Designing a minibinder against a conserved Tepidicaulis protein

The target is a conserved protein from Tepidicaulis, with this sequence: MQVSSGAQGVEIVQPSSIVTRKLGPGAVLPMRLDPRVLKRMERAIEKMADSYEKSLKTEIRQMLLSHDEWQAGKQEAIHAIYALAHDIRGLAGTFSRPVTGRISNALCQYLEALPHLDAADGAVVRLHVDAMFAAAMDAQEPSEEVAKATLAGLERLVGRTLEHCRPACDPARG

Its site is mostly helical and mixes nonpolar side chains with charged and polar ones. The binder has 66 residues and starts as: SSEKELEKFLKEFENEDDEAFQRIIRLVYLAIFKDEFKKYLDDLIEIFKELLIIKITGSSKKRIKQ

A model of the two together, with the target as the first chain:
């Protein structure tokens, strides 16, 4: 369902007082509504894409390094893993990495289901990070069929792992 | 300091359902917090303003959709 071009029947509406108040006195906004705004956003994403791809790969490599540090006893490293996963969850899909983003979301949901990050299972976290690495380092992400199977396997592993948590755990099943 | 005010303003819209609107908000956050993306901030703010007008205009016309 495509948005109409908006040229015909476009109505000029004054910005709401919240927009004017928040953006300051120079916030007179364009009166024209057309799909060019969406194209401008896509061009901005295209300009940013090479930089984001490098940043994403750097962050996933940092997650692997942080996992090694965590397993060696540095407890803060699991918090670094969570912070990186949270950022990737929000942006990877915008930059043509929706599978990487979905895997990162699954990792975030697992970690958020724990009473504290110290309760995280090292092997479960590692499998999520390895899946993110595989999805992000290749030129193309896995097919939807492979992505669904991967996410289903991770979800099953998480479910079994959380089942063994003590009753003080209160995992959200999603 | 005006970036902090922009950040507070963007938080009021974090729960919007519109995918394009959520995408631009995340891009503005990226440009605020990471120096290598800072050069895109002005352009992204202009896109955000234009999408906000479209959102407000669409909401006015679809007031009856309830």
């Amino acid at each position: 369902m495509q948005v109409s071009s908006g040229a015909q029947g476009v109505e000029i509406v004054q910005p709401s007082s919240i927009v004017t108040r928040k953006l300051g006195p120079g916030a007179v906004l364009p009166m024209r509504l057309d799909p060019r705004v969406l194209k401008r956003m896509e061009r901005a994403i295209e300009k940013m894409a090479d930089s984001y791809e490098k940043s994403l790969k750097t962050e996933i490599r940092q997650m692997l390094l942080s996992h090694d540090e965590w397993q060696a006893g540095k407890q803060e490293a699991i918090h670094a893993i969570y912070a990186l996963a949270h950022d990737i969850r929000g942006l990877a899909g915008t930059f043509s990495r929706p599978v990487t983003g979905r895997i990162s979301n699954a990792l975030c949901q697992y970690l958020e289901a724990l009473p504290h990050l110290d309760a995280a299972d090292g092997a479960v976290v590692r499998l999520h990070v390895d899946a993110m690495f595989a999805a992000a380092m290749d030129a193309q992400e896995p097919s939807e069929e492979v992505a669904k199977a991967t996410l289903a396997g991770l979800e099953r592993l998480v479910g079994r792992t959380l089942e063994h948590c003590r009753p003080a755990c209160d995992p959200a099943r999603g | 300091s005006s970036e902090k005010e922009l950040e507070k303003f963007l938080k009021e819209f974090e729960n919007e359902d519109d995918e394009a609107f959520q995408r631009i908000i995340r891009l503005v956050y990226l440009a605020i917090f990471k120096d290598e993306f800072k050069k895109y901030l002005d352009d992204l703010i202009e896109i955000f303003k234009e999408l906000l007008i479209i959102k407000i205009t669409g909401s006015s016309k679809k007031r009856i959709k309830q």

All structures and outcomes here are computed rather than measured, so they remain unverified predictions. Each round mutates the best binder so far, called the reference, and is compared with it. Residues belong to the binder unless marked as the target's.

Problem 1. The starting design has no reliable placement on the target, so R26, in helix 2, has no assignable contacts. Can the R26→N variant out-bind it in the model?

Solution. Yes, it can, and it becomes the reference. N26 lies against target G90 and L91 and hydrogen-bonds to that glycine's backbone. A short amide probably fits this close approach better than a long, charged arginine.

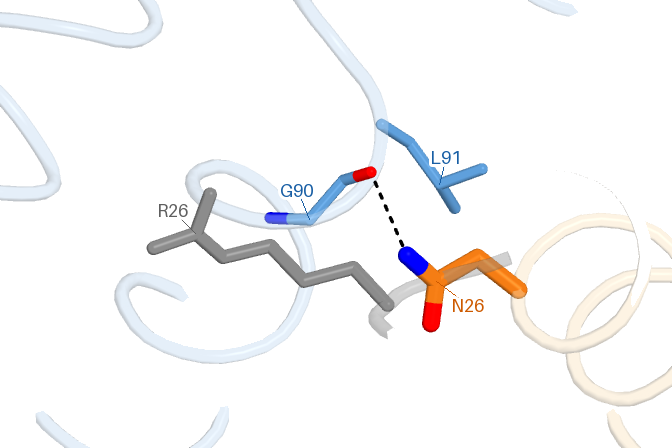
R26→N beside target G90 and L91, with the old side chain gray, the new one orange and target residues blue. Dashes in these pictures mark polar contacts in a single prediction; a bond that most other predictions lack is treated as absent in the text.

Problem 2. In helix 2, L27 touches target M41, I45, M48 and F95, while L30 touches target L91 and F95. Is L27→W + L30→V expected to increase affinity?

Solution. No; a large decrease is expected, and the reference stays. The variant cannot be placed reliably. Tryptophan may crowd this nonpolar patch, or valine may fail to reach it.

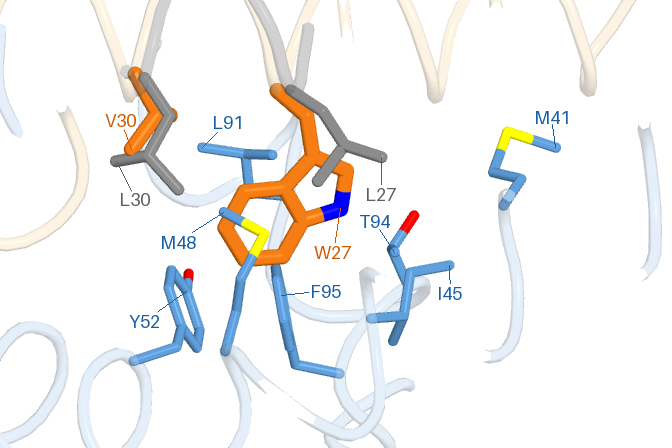
L27→W + L30→V with target M41, I45, M48, L91 and F95.

Problem 3. F37, in helix 3, rests against target M48, S51, Y52 and S55; loop residue R63 has no lasting contact. What does F37→L + R63→Y do to predicted affinity?

Solution. It reduces it greatly, and both mutations are dropped. No dependable binding arrangement emerges. Losing the phenylalanine ring is the likelier cause, though this round does not isolate it.

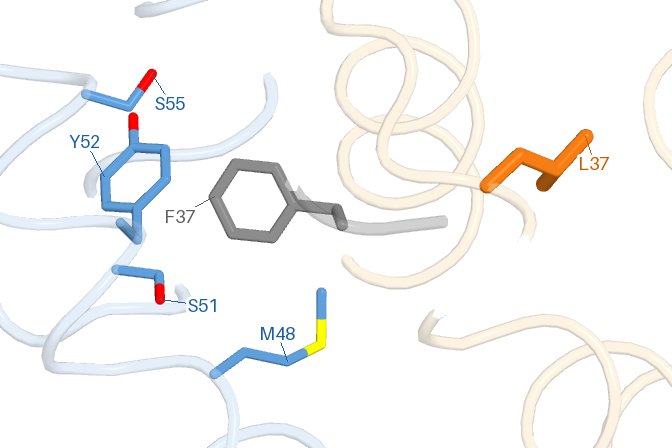
F37→L with target M48, S51, Y52 and S55.

Problem 4. L30 meets target L91 and F95. In helix 3, L44 meets target M48 and L51 meets target V37. Can the L30→V + L44→M + L51→V variant out-bind the reference in the model?

Solution. No, it falls far short and is discarded. Its position on the target is uncertain. Valine is shorter than leucine and less suited to helices, so gaps or weakened helices are plausible, but no single mutation can be blamed.

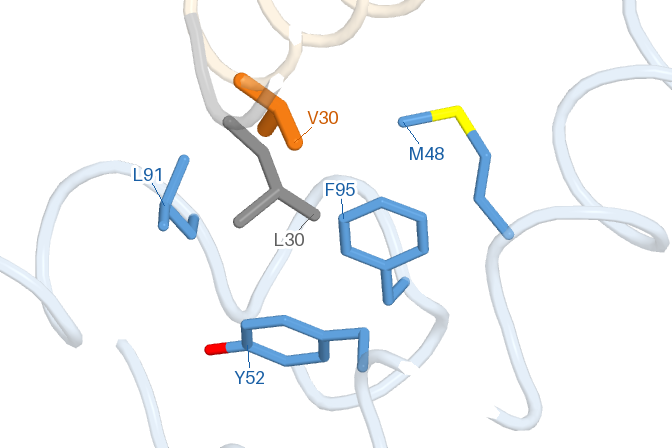
L30→V with target M48, Y52, L91 and F95.

Problem 5. In helix 2, A20 grazes target L38 and M41. R23 lies along target M41 and T94 and forms a salt bridge with target E42. Is A20→S + R23→L expected to increase affinity?

Solution. No; a large decrease is expected, so the reference holds. The model finds no convincing complex. Leucine cannot replace arginine's charge pairing, which may explain the loss, although serine could contribute.

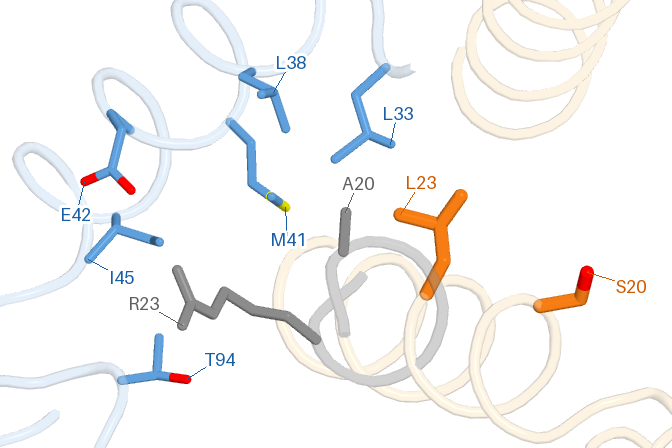
A20→S + R23→L with target L38, M41, E42 and T94.

Problem 6. L44 contacts target M48, L51 contacts target V37, and loop residue S60 has no steady partner. What does L44→M + L51→I + S60→N do to predicted affinity?

Solution. It reduces it sharply, and none of these is kept. The variant has no clear placement. Methionine and isoleucine are both still nonpolar, which hints that shape matters at one or both positions.

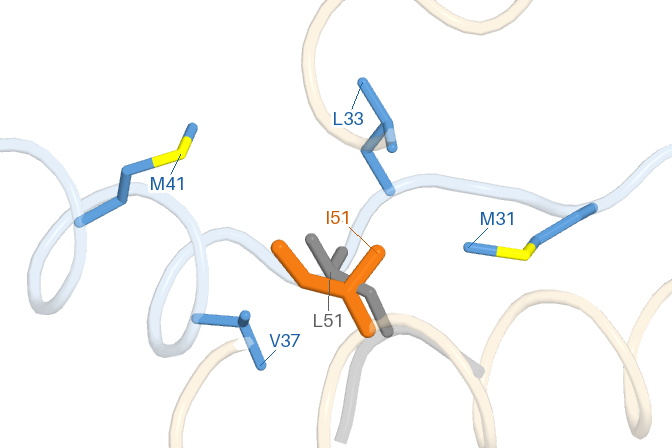
L51→I with target M31, L33, V37 and M41.

Problem 7. N26 touches target G90 and L91, with its backbone hydrogen bond to the former. E46, in helix 3, brushes target R40, and S60 makes no regular contact. Can the N26→L + E46→M + S60→G variant out-bind the reference in the model?

Solution. No, it falls far short, leaving the reference in place. No trustworthy complex results. Leucine's side chain cannot hydrogen-bond, a likely cost, and removing a negative charge near target R40 may add to it.

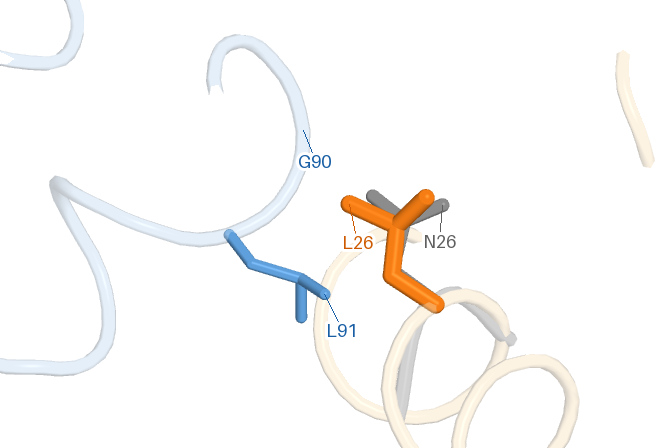
N26→L with target G90 and L91.

Problem 8. Late in helix 3, I54 leans on target D34, while G58 has no persistent contact. Is I54→L + G58→W expected to increase affinity?

Solution. No; a decrease is expected, and the pair is dropped. The new contacts cannot be assigned. Isoleucine's shape may fit better here, or the bulky tryptophan may get in the way.

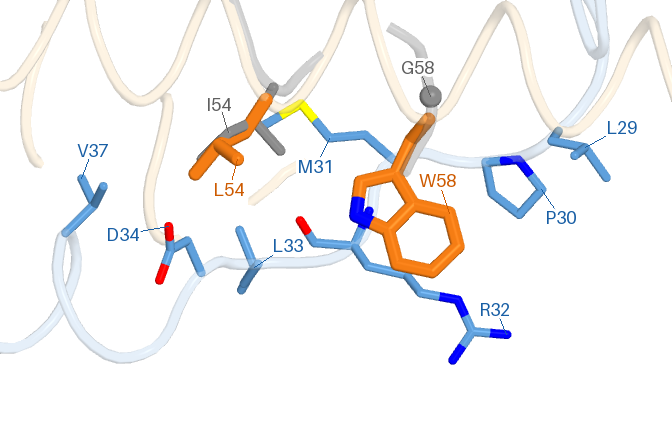
I54→L + G58→W with target M31, R32, L33, D34 and V37.

Problem 9. I54 still rests on target D34. What does I54→E do to predicted affinity?

Solution. It reduces it, so I54 stays. The binder moves, and E54 touches target L33 and D34, hydrogen-bonding to the latter's backbone. L51 gains contact with target L33, while L27 loses target M41. Repulsion between E54 and target D34, together with the lost packing, probably outweighs the new bond.

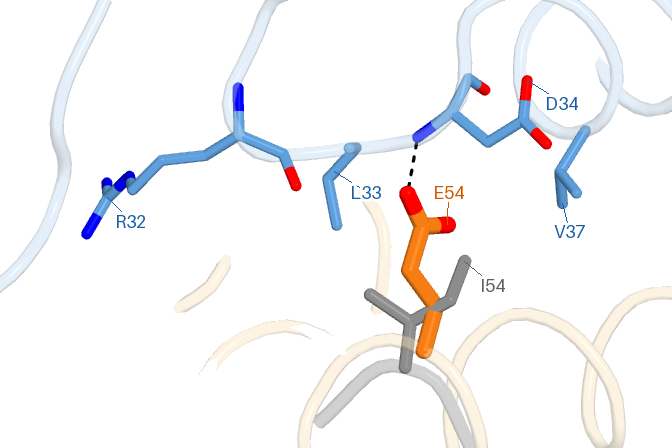
I54→E with target R32, L33, D34 and V37.

Problem 10. F37 sits among target M48, S51, Y52 and S55. Can the variant with F37→L alone out-bind the reference in the model?

Solution. No, it falls far short, and F37 is retained. This mutation alone is enough to leave the binder without a reliable placement, so it could account for round 3. The broad aromatic ring probably covers a surface that leucine cannot.

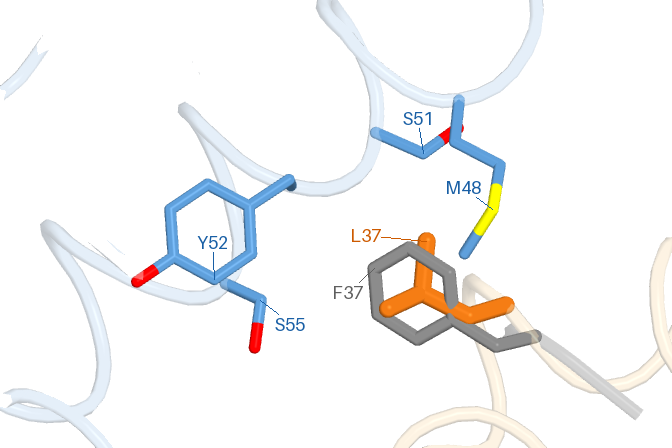
F37→L beside target M48, S51, Y52 and S55.

Problem 11. Loop residue D17 has no steady partner on the target, and L51 touches target V37. Is D17→K + L51→M expected to increase affinity?

Solution. Yes, a large increase is expected, and both mutations enter the reference. The binder repositions, with M51 reaching target M41 as well as V37; K17 makes no lasting contact. Long, unbranched methionine may suit this surface better than leucine, valine or isoleucine, though the charge reversal at position 17 could also contribute.

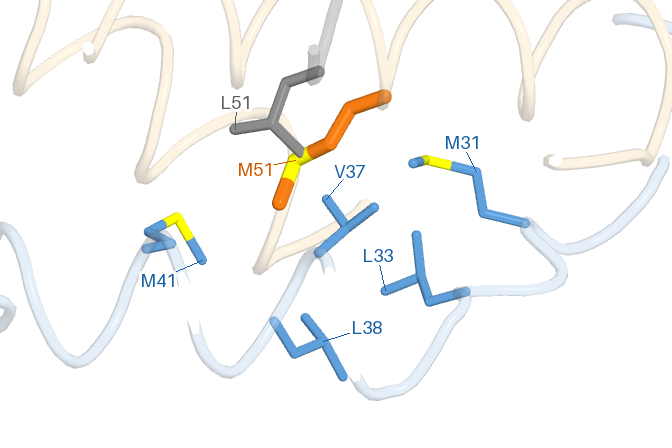
L51→M with target M31, L33, V37, L38 and M41.

Problem 12. A20 now lightly touches target L33, L38 and M41, while loop residues E16 and R63 lack stable contacts. What does E16→D + A20→D + R63→E do to predicted affinity?

Solution. It raises it, and all three are carried forward. In a shifted arrangement, D20 settles against target L38 and M41, and R23 regains its salt bridge with target E42 while losing its packing against target T94. D16 and E63 remain unengaged. Aspartate may offer more surface than alanine or help orient R23, but its effect is not isolated.

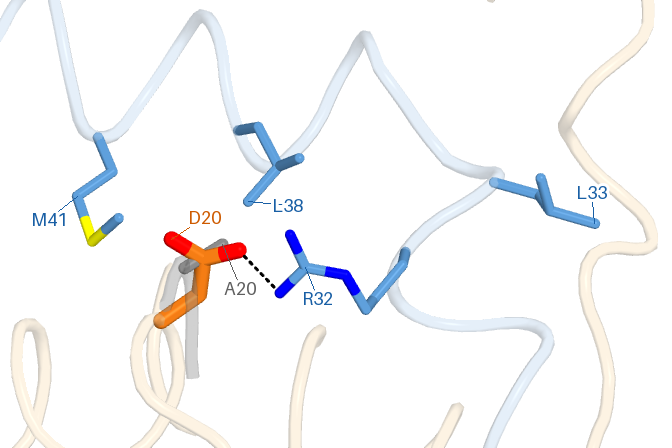
A20→D with target R32, L33, L38 and M41.

Problem 13. R23 touches target M41 and pairs with target E42, while D43, in helix 3, pairs with target R40. Can the R23→W + D43→P variant out-bind the reference in the model?

Solution. No, it falls far short and is set aside. The model cannot settle on a complex. Neither replacement can form a salt bridge, and proline tends to break helices, so either could be responsible.

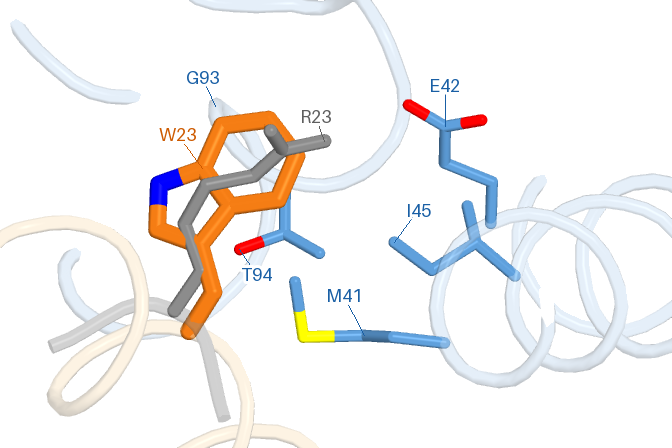
R23→W with target M41, E42, I45 and T94.

Problem 14. Loop residue E14 has no regular contact, L30 meets target L91 and F95, and L44 meets target M48. Is E14→K + L30→V + L44→F expected to increase affinity?

Solution. No; a large decrease is expected, and the reference is unchanged. Placement is again uncertain. Every variant containing V30 has fared poorly, but always with other mutations; here phenylalanine might also crowd target M48.

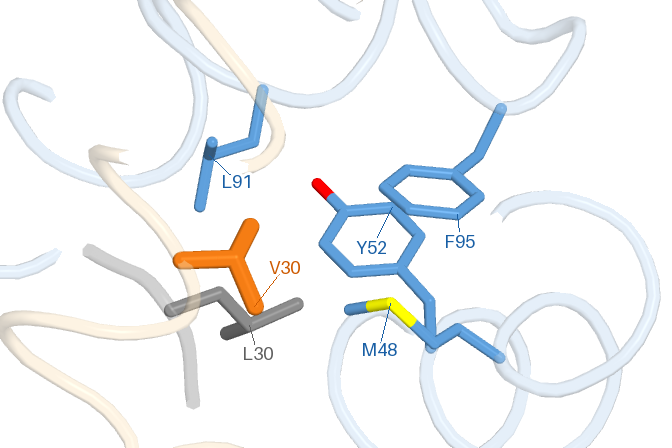
L30→V beside target M48, Y52, L91 and F95.

Problem 15. Neither F9, in helix 1, nor loop residue K62 consistently touches the target. What does F9→L + K62→R do to predicted affinity?

Solution. It leaves it about the same, so the reference stays. The binder shifts, but neither new residue engages the target. Mutations that preserve chemical character away from the interface plausibly matter little.

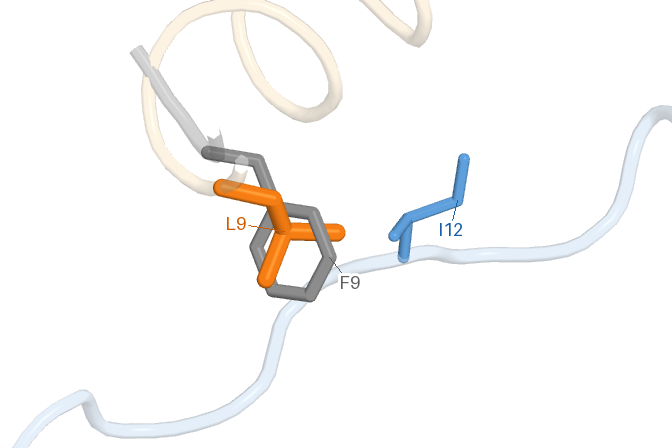
F9→L with target I12.

Problem 16. Loop residue K34 forms a salt bridge with target E59. Can the K34→M variant out-bind the reference in the model?

Solution. No, it falls far short, and K34 is kept. The binder moves, M34 only skims target S55, and E36 gains a hydrogen bond to that serine. Methionine has much of lysine's length but no charge, which suggests that the salt bridge is what counts.

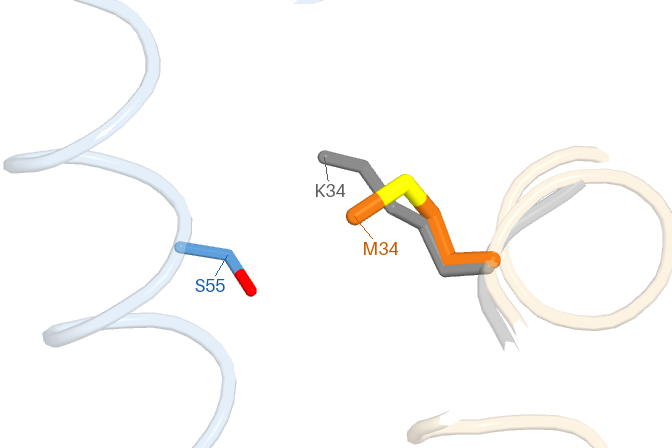
K34→M with target S55.

Problem 17. D43 forms a salt bridge with target R40, while I45, also in helix 3, and K62 have no lasting contacts. Is D43→E + I45→V + K62→R expected to increase affinity?

Solution. Yes, an increase is expected, and this variant becomes the reference. The binder adjusts, and E43 pairs with target K47 instead; V45 and R62 find no steady partners. Glutamate's longer reach and greater preference for helices may help, although the credit cannot be divided among the mutations.

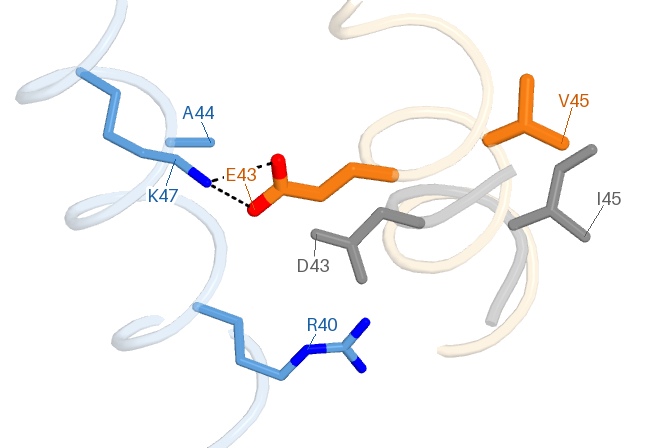
D43→E + I45→V with target R40, A44 and K47.

Problem 18. L30 lies against target L91 and F95, and loop residues R62 and K65 lack stable contacts. What does L30→I + R62→F + K65→Y do to predicted affinity?

Solution. It reduces it greatly, and the reference holds. In the shifted complex, I30 touches target Y52 and L91 but no longer target F95, and neither new aromatic residue engages. Isoleucine, like valine, branches near the backbone and may fit poorly here, though the loop mutations cannot be excluded.

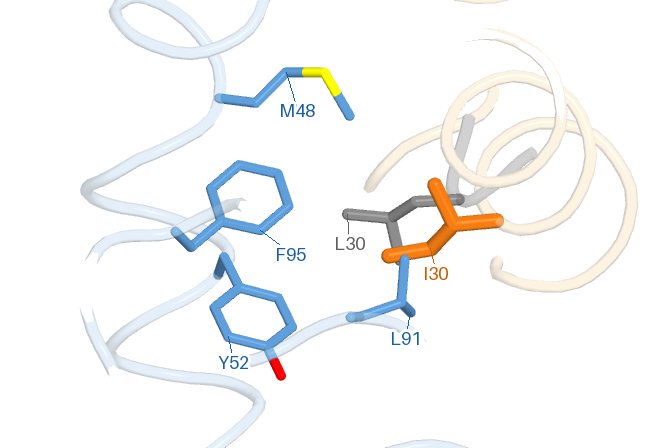
L30→I with target M48, Y52, L91 and F95.

Problem 19. E36, in helix 3, makes glancing contact with target S55. Can the E36→Y variant out-bind the reference in the model?

Solution. No, it falls far short and is not kept. Y36 lies against target Y52 and S55, and the binder moves. K34 gains a salt bridge with target D87, F37 reaches target F95, and Y40 hydrogen-bonds to target S51. However, N26 loses target G90 and L91, including its hydrogen bond. The new contacts apparently cannot repay that loss.

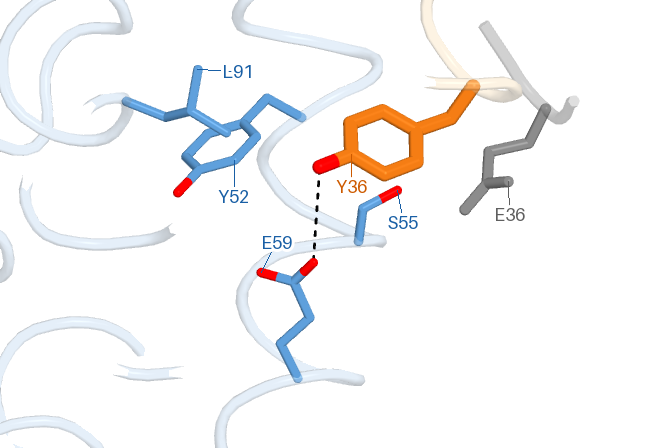
E36→Y with target Y52, S55, E59 and L91.

The best design overall is the reference from round 17, predicted to bind far better than the start and modelled with a confident interface. It carries E16→D + D17→K + A20→D + R26→N + D43→E + I45→V + L51→M + K62→R + R63→E, giving: SSEKELEKFLKEFENDKDEDFQRIINLVYLAIFKDEFKKYLDELVEIFKEMLIIKITGSSKREIKQ

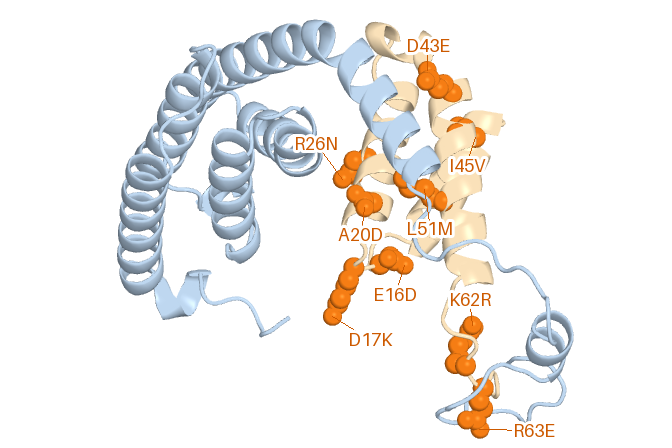
The whole final complex, with the target pale blue, the binder pale orange and side chains that differ from the start as orange spheres.

For this target, the predictions favor a nonpolar face built from binder helices 2 and 3. I24 and L27 meet target M41, L27 and L44 meet target M48, and L27 and L30 cover target L91 and F95. Y40 and I47 extend this face, flexible M51 spans target V37 and M41, and I54 rests against target M31, D34 and V37.

The clearest preferences, each supported by a single mutation, are a short amide at position 26 for the backbone of target G90, a positive charge at 34 for target E59, and an aromatic ring at 37 beside target M48 and Y52. With less direct support, the predictions also favor D20 against target L38 and M41, and complementary charges around the nonpolar face: R23 for target E42, E43 for target K47, and E46 and E50 for target R40.

The predictions disfavor leucine at 37, removing the charge at 34, an acid at 54 beside target D34, and a tyrosine at 36 that adds contacts at the expense of N26. Combined mutations also cast suspicion on valine or isoleucine at 30 and 51, tryptophan at 27, proline within helix 3, and replacing R23 or L44.